# Redesigning a helical minibinder against a bacterial pyrophosphokinase

Our target was 2-amino-4-hydroxy-6-hydroxymethyldihydropteridine pyrophosphokinase from a Flavobacteriales bacterium: MYKTVYLGLGTNLGNKLENLKNALDALKLQFGTPLQVSSIYESKPWGFVSSSSFLNLVVSYKIQQKPRQTLKICRSLEKKLGRKEKTKEGYESRIIDIDILIFGNLIVQDDDLKIPHPEIKKRLFVLEPLMEICRDEYIFNEYNIFLTRIKKEEKIKKIRFPELF

We began with this 73-residue minibinder: MSEEERRRAEKERLKREYFRLEDERDRVQDEYVRVKVNSTGSPSDMRRLKRLFRERERLHQQMDEVWEELQAL

A model of the two together, with the target as the first chain:
């Protein structure tokens, strides 16, 4: 009945630490106390002319919701926490992204929902925090080897998250 | 010392312990990944990887215990 879900949180706008804290607070109301919360990882956009860094973390929960229901909850929280006025081209800028990374041992390959998330093997800001908190031996063994490969291409900085406690 | 002060002090002690365990776990995990990437598949390499993984598991169990205490405060 219960499954462990890993969610990726990301933000690059506004008060980034506050955005992550607000998202964790909102997720706690939906899913209860998290099992684990990773450190925060900071990454810079490609290039040398930007103060707009990304902050990312991964959090895990033990939940009874199904994948679709979980996606609906995550999308609803993104809107509540990060809604901005629409632009002509764009959609509303999002202060926070909440992605489903792993959902127990399920595999989902829908147009709008892929589990495991395809970015896990590709991006350090997903893989590093996920490997930090992963308690599942199968998941850890599946993904840990990609760390060294991706670190050749990407850089990331670990930041403690004292407000977590 | 007031009850609130005792609670805050205990919380700070547990946070320090959590971060101490986290640092140790990070070192063990980093070594695991280094050994795995450089492994030739020898029995010696496999035994070393197994020891490192078990150490990571032990540190995680300790961190989970501290985490549960923090949540209860």
């Amino acid at each position: 009945m219960y499954k462990t879900v890993y969610l990726g949180l990301g933000t690059n706008l506004g008060n980034k630490l506050e955005n992550l804290k607000n998202a964790l607070d909102a997720l706690k109301l939906q899913f209860g106390t998290p099992l684990q919360v990773s450190s925060i990882y900071e990454s810079k956009p490609w290039g040398f002319v930007s103060s707009s860094s990304f902050l990312n973390l991964v959090v895990s929960y033990k939940i009874q919701q199904k994948p679709r229901q979980t996606l609906k909850i995550c999308r609803s929280l993104e809107k509540k926490l990060g809604r901005k006025e629409k632009t002509k081209e764009g959609y509303e800028s999002r202060i926070i992204d909440i992605d489903i990374l792993i959902f127990g041992n399920l595999i989902v390959q829908d147009d709008d929902l892929k589990i495991p998330h395809p970015e896990i093997k590709k991006r350090l800001f997903v893989l590093e925090p996920l490997m930090e908190i992963c308690r599942d031996e199968y998941i850890f063994n599946e993904y840990n080897i990609f760390l060294t490969r991706i670190k050749k291409e990407e850089k990331i900085k670990k930041i403690r998250f004292p407000e977590l406690f | 010392m007031s009850e609130e002060e005792r609670r805050r002090a205990e919380k700070e002690r547990l946070k320090r312990e959590y971060f101490r365990l986290e640092d140790e776990r990070d070192r063990v995990q980093d070594e695991y990944v280094r050994v795995k990437v450089n492994s030739t598949g020898s029995p010696s390499d496999m035994r070393r990887l197994k020891r490192l993984f078990r150490e990571r598991e032990r540190l995680h169990q300790q961190m989970d215990e501290v985490w549960e205490e923090l949540q209860a405060l």

The binder's two helices lay across a target surface that included helical residues E132, E137, F140 and N141, strand residue K158, and loop residues R135, R160 and F165. Nothing you will meet here was made or measured; every structure and binding effect was computed.

## Round 1: F53W

We started in the binder's second helix, where F53 rested against target E137 and F140. With tryptophan there, predicted affinity increased sharply. W53 kept those neighbors and reached target D136, while on the first helix Y32 gained a hydrogen bond to target E137 and V33 met target F140. The larger ring probably filled this patch better. F53W became the current lead.

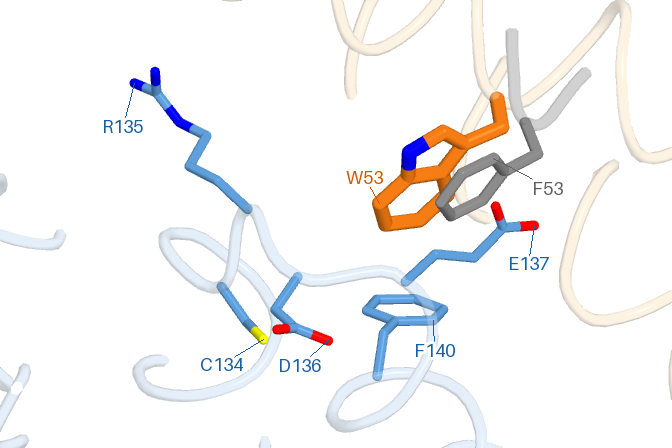
F53W beside target D136, E137 and F140, with the old side chain gray, the new one orange and target residues blue. The close-ups each come from a single predicted structure, whose polar contacts are dashed; the discussion ignores those that don't recur across predictions.

## Round 2: Y32E

Binder Y32 lay against target E137, F140 and N141, hydrogen-bonding to E137 and N141. Glutamate was strongly disfavored by the calculation, which could no longer place the binder reliably. Losing the ring and putting a negative charge beside E137 could both have contributed.

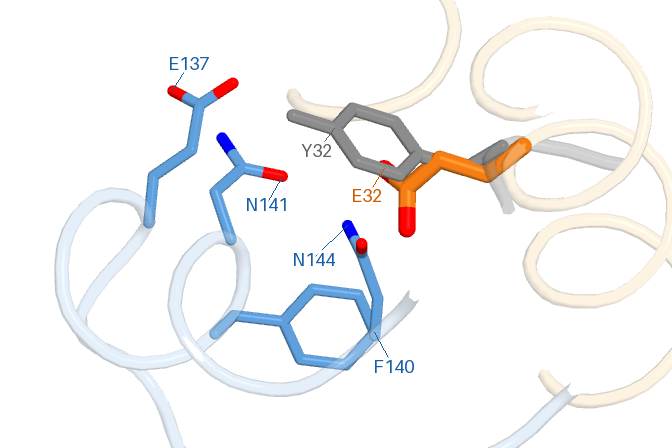
Y32E laid onto the earlier design's pose, with target E137, F140 and N141.

## Round 3: R56Y

On the second helix, R56 touched target F140 and hydrogen-bonded to the backbone of target M131, E132 and C134. The tyrosine variant ranked far worse, and its binding position was uncertain. Arginine can donate hydrogen bonds to several backbone carbonyls at once, something a lone hydroxyl on a rigid ring presumably could not reproduce.

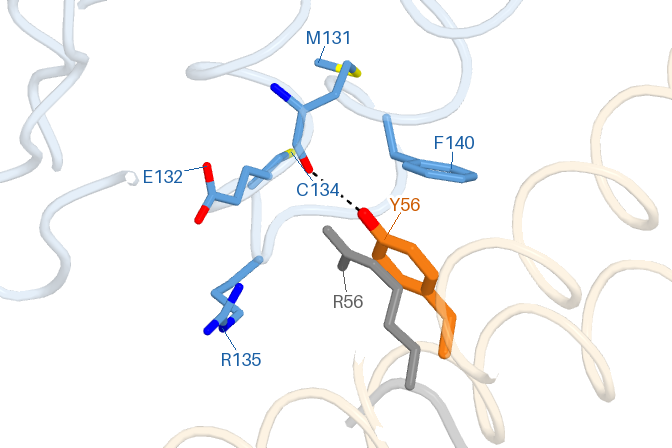
R56Y with target M131, E132, C134 and F140.

## Round 4: Y32H

Next, histidine replaced Y32, the binder's link to target E137, F140 and N141. The modelled interface deteriorated. H32 kept only the F140 contact, and a new salt bridge from binder K50 to target E137 did not compensate. Together with Y32E, this suggested that the position needed both tyrosine's ring and the reach of its hydroxyl.

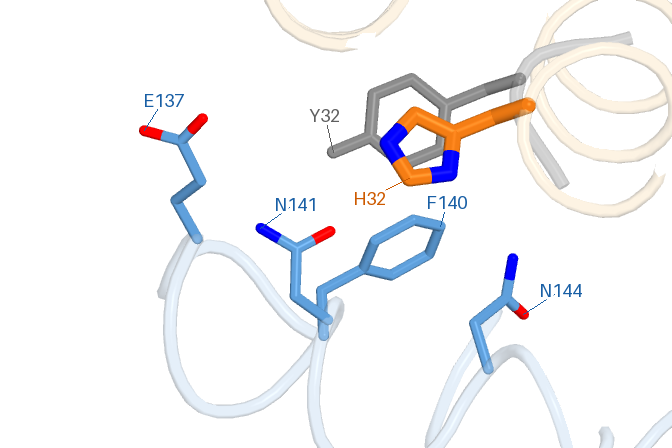
Y32H near target E137, F140 and N141.

## Round 5: H60Y

Binder H60, in the second helix, leaned on target R135 and hydrogen-bonded to it. Tyrosine left predicted affinity about the same. Y60 still lay against R135 but bonded to the target backbone at E132, while binder R25 lost its own bond to that backbone. The gains and losses may have cancelled, and we kept histidine for this lead.

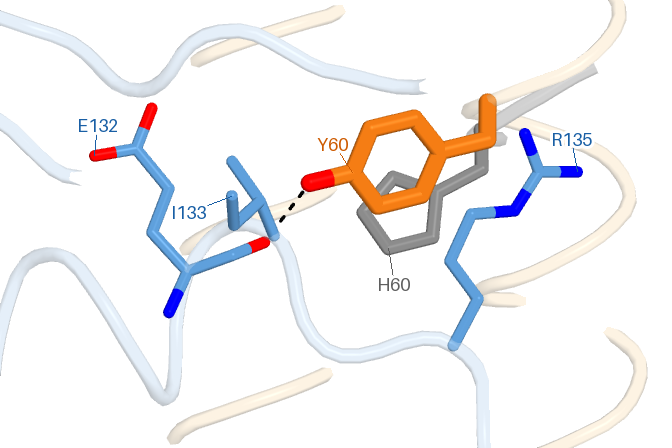
H60Y with target E132, I133 and R135.

## Round 6: Y18R

In the first helix, Y18 sat against target F165. Arginine ranked about level with the current lead and was not carried forward. R18 also touched F165, although binder E22 lost its hydrogen bond to target S39. Arginine's long chain and flat tip could apparently stand in for the ring.

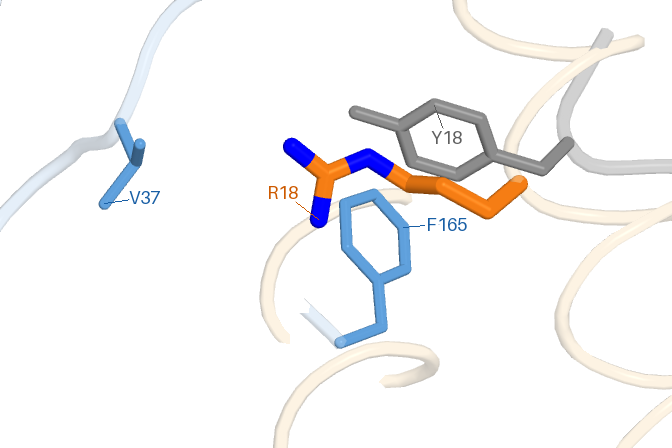
Y18R beside target V37 and F165.

## Round 7: H60F

Phenylalanine then replaced H60, the binder residue resting on and bonded to target R135. This design was expected to be a stronger binder. F60 gave up the hydrogen bond but nestled against target Q36, I133 and R135. Binder W53 also reached R135, though it had done so with H60Y too. Since tyrosine had brought no gain, the spot seemed to suit a ring without a polar tip. The current lead became F53W+H60F.

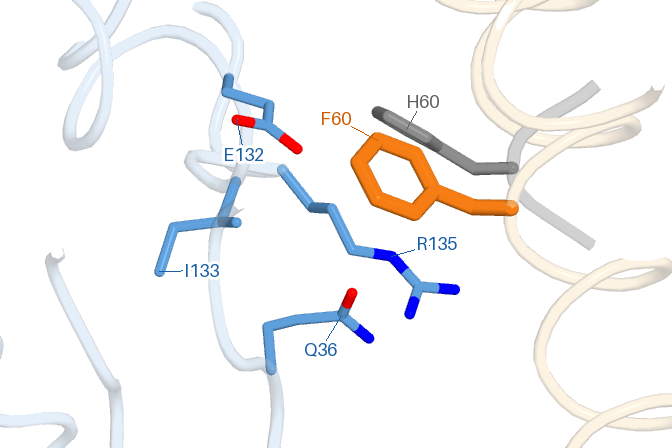
H60F among target Q36, I133 and R135.

## Round 8: E22Y

Now consider E22 in the binder's first helix. It hydrogen-bonded to target S39 and formed salt bridges with target K158 and R160, but also sat near the like-charged target E132. With tyrosine, the ranking hardly moved, so the lead stood. Y22 hydrogen-bonded to S39, E132 and K158, while binder R25 lost its salt bridge to E132. Relief from repulsion may have been offset by the cost of accommodating the ring.

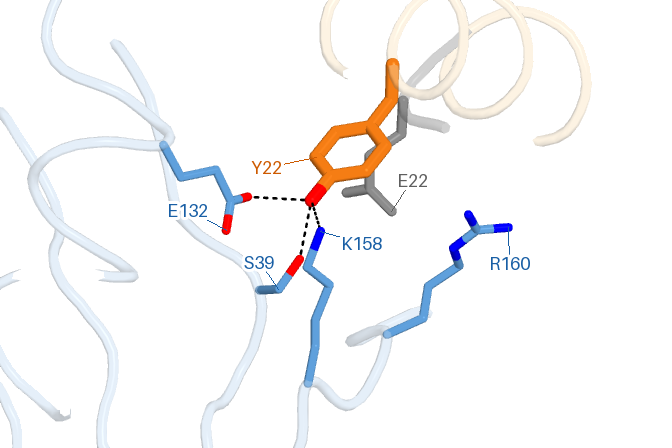
E22Y with target S39, E132, K158 and R160.

## Round 9: W67Y

Near the end of the second helix, W67 covered target L164 and F165. The calculation had no clear preference between it and tyrosine. Y67 retained only F165, suggesting that the L164 contact added little. Tryptophan stayed.

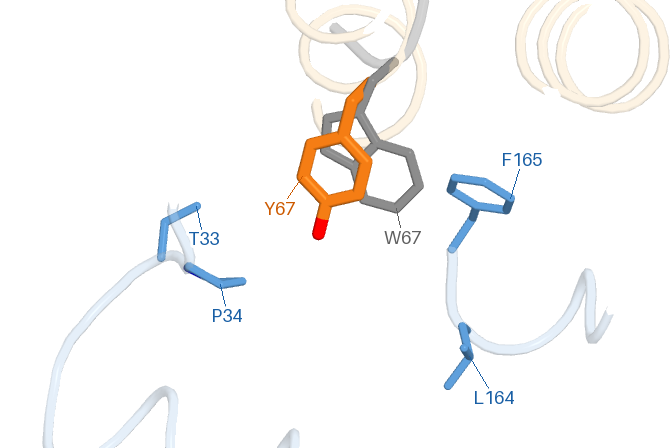
W67Y near target L164 and F165.

## Round 10: Y18F

Here phenylalanine replaced binder Y18, the neighbor of target F165. Predicted affinity was essentially unchanged, and we retained tyrosine. F18 made the same contact. As with arginine, what seemed to count was some surface to lay against F165, with or without a hydroxyl.

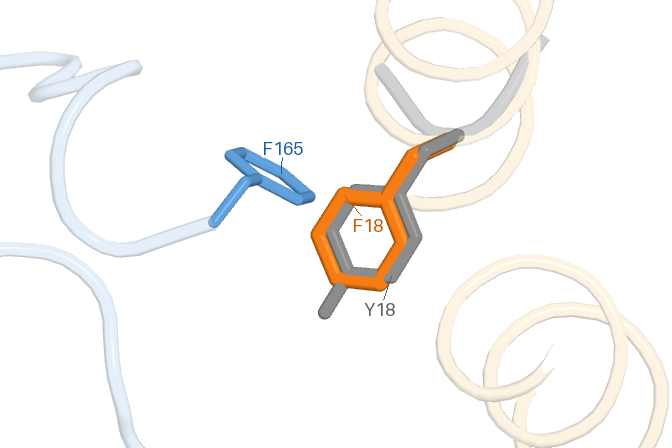
Y18F beside target F165.

## Round 11: E22Q

Glutamine next took the place of binder E22, with its bonds to target S39, K158 and R160 and its proximity to target E132. The calculation favored this replacement. Q22 kept the S39 hydrogen bond and shed both the salt bridges and the repulsion, while binder K11 gained contact with target F165. Tyrosine had also removed the charge, so the likely advantage was doing so while preserving glutamate's shape. The current lead became F53W+H60F+E22Q.

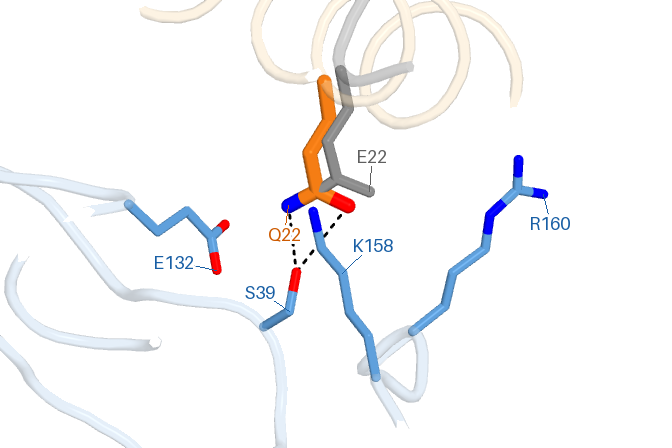
E22Q with target S39, E132, K158 and R160.

## Round 12: K36Q

Binder K36, in the first helix, only grazed target N141 and N144. Glutamine ranked about the same and was not adopted. The new side chain hydrogen-bonded to both asparagines, but such bonds may gain little when water can serve as an equally good partner.

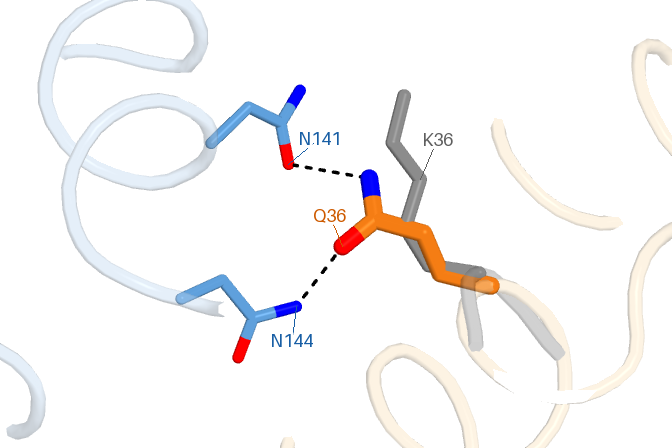
K36Q near target N141 and N144.

## Round 13: R25K

In the middle of the first helix, R25 lay against target E132 and formed a salt bridge with it, close to the positively charged target K158. With lysine, the modelled interface was about as good. K25 bonded to the E132 backbone instead, and binder Q22 lost its bond to target S39. The original salt bridge thus seemed dispensable, at least while the position remained positive. We kept arginine.

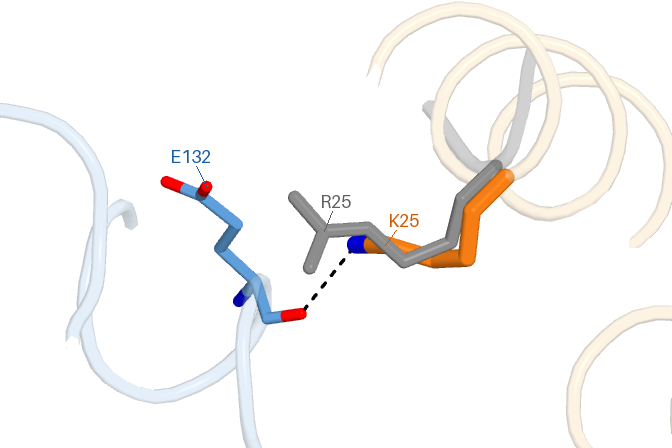
R25K beside target E132.

## Round 14: D64V

Back on the second helix, D64 hydrogen-bonded to target Q36 and paired with the charge of target R135. The valine variant was expected to be a weaker binder. V64 made only glancing contact with either residue, probably because a short, nonpolar side chain had little to offer these polar partners.

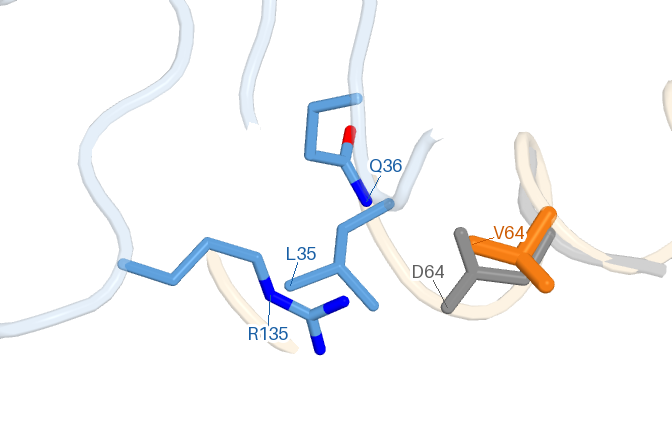
D64V with target Q36 and R135.

## Round 15: R25E

This replacement reversed the charge of binder R25, the salt-bridge partner of target E132. Predicted affinity decreased steeply. E25 scarcely reached E132, and contacts were lost farther away, between binder F19 and target P162 and between binder Y32 and target E137. Given that lysine was tolerated, repulsion from E132 was the likely cause.

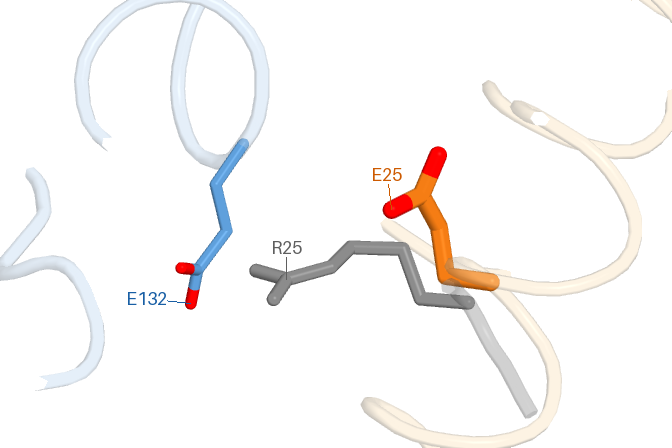
R25E beside target E132.

## Round 16: K11R

Early in the first helix, K11 touched target F165. Arginine made no appreciable difference to the ranking, so lysine remained. R11 had no lasting contact with the target, suggesting that this edge of the interface contributed little.

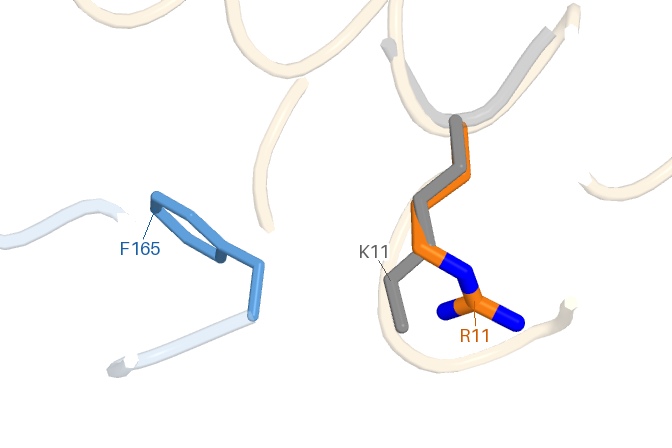
K11R near target F165.

## Round 17: V33F

Binder V33, in the first helix, rested on target F140 and N144. Phenylalanine was neither favored nor disfavored by the calculation and was not retained. F33 kept N144 and reached target L147 and T148 but left F140, and binder Y32 stopped lying against target E137. The ring apparently traded one patch for another.

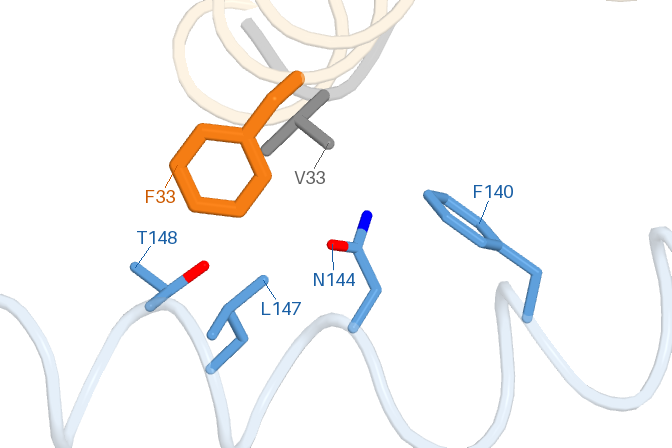
V33F with target F140, N144, L147 and T148.

## The resulting design and what this target wants

The best design, F53W+H60F+E22Q, ranked far better than the start and had a confidently predicted interface: MSEEERRRAEKERLKREYFRLQDERDRVQDEYVRVKVNSTGSPSDMRRLKRLWRERERLFQQMDEVWEELQAL

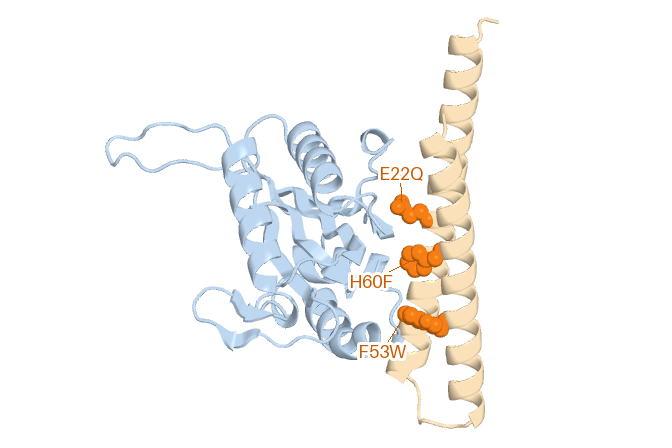
The final complex, with the target pale blue, the binder pale orange and side chains that differ from the start as orange spheres.

So what should you take away? The predictions favored a core built around the target's M131–N141 stretch. On the binder, that meant tryptophan at 53 over target R135 to F140, tyrosine at 32 bonding to target E137 and N141, arginine at 56 gripping the target backbone, and phenylalanine at 60 against target I133 and R135.

Around that core, they favored a positive side chain at binder position 25 facing target E132, neutral glutamine at 22 beside target S39, and aspartate at 64 facing target R135. Binder positions 11, 18 and 67, around target F165, tolerated the replacements tried, as did 33 and 36.

The calculations argued against glutamate at binder positions 25 and 32, where it would face the target's acids, and against giving up the polar bonds of Y32, R56 or D64. They also cautioned against judging a replacement by its new hydrogen bonds alone: H60F and E22Q each gave up polar contacts and still raised predicted affinity.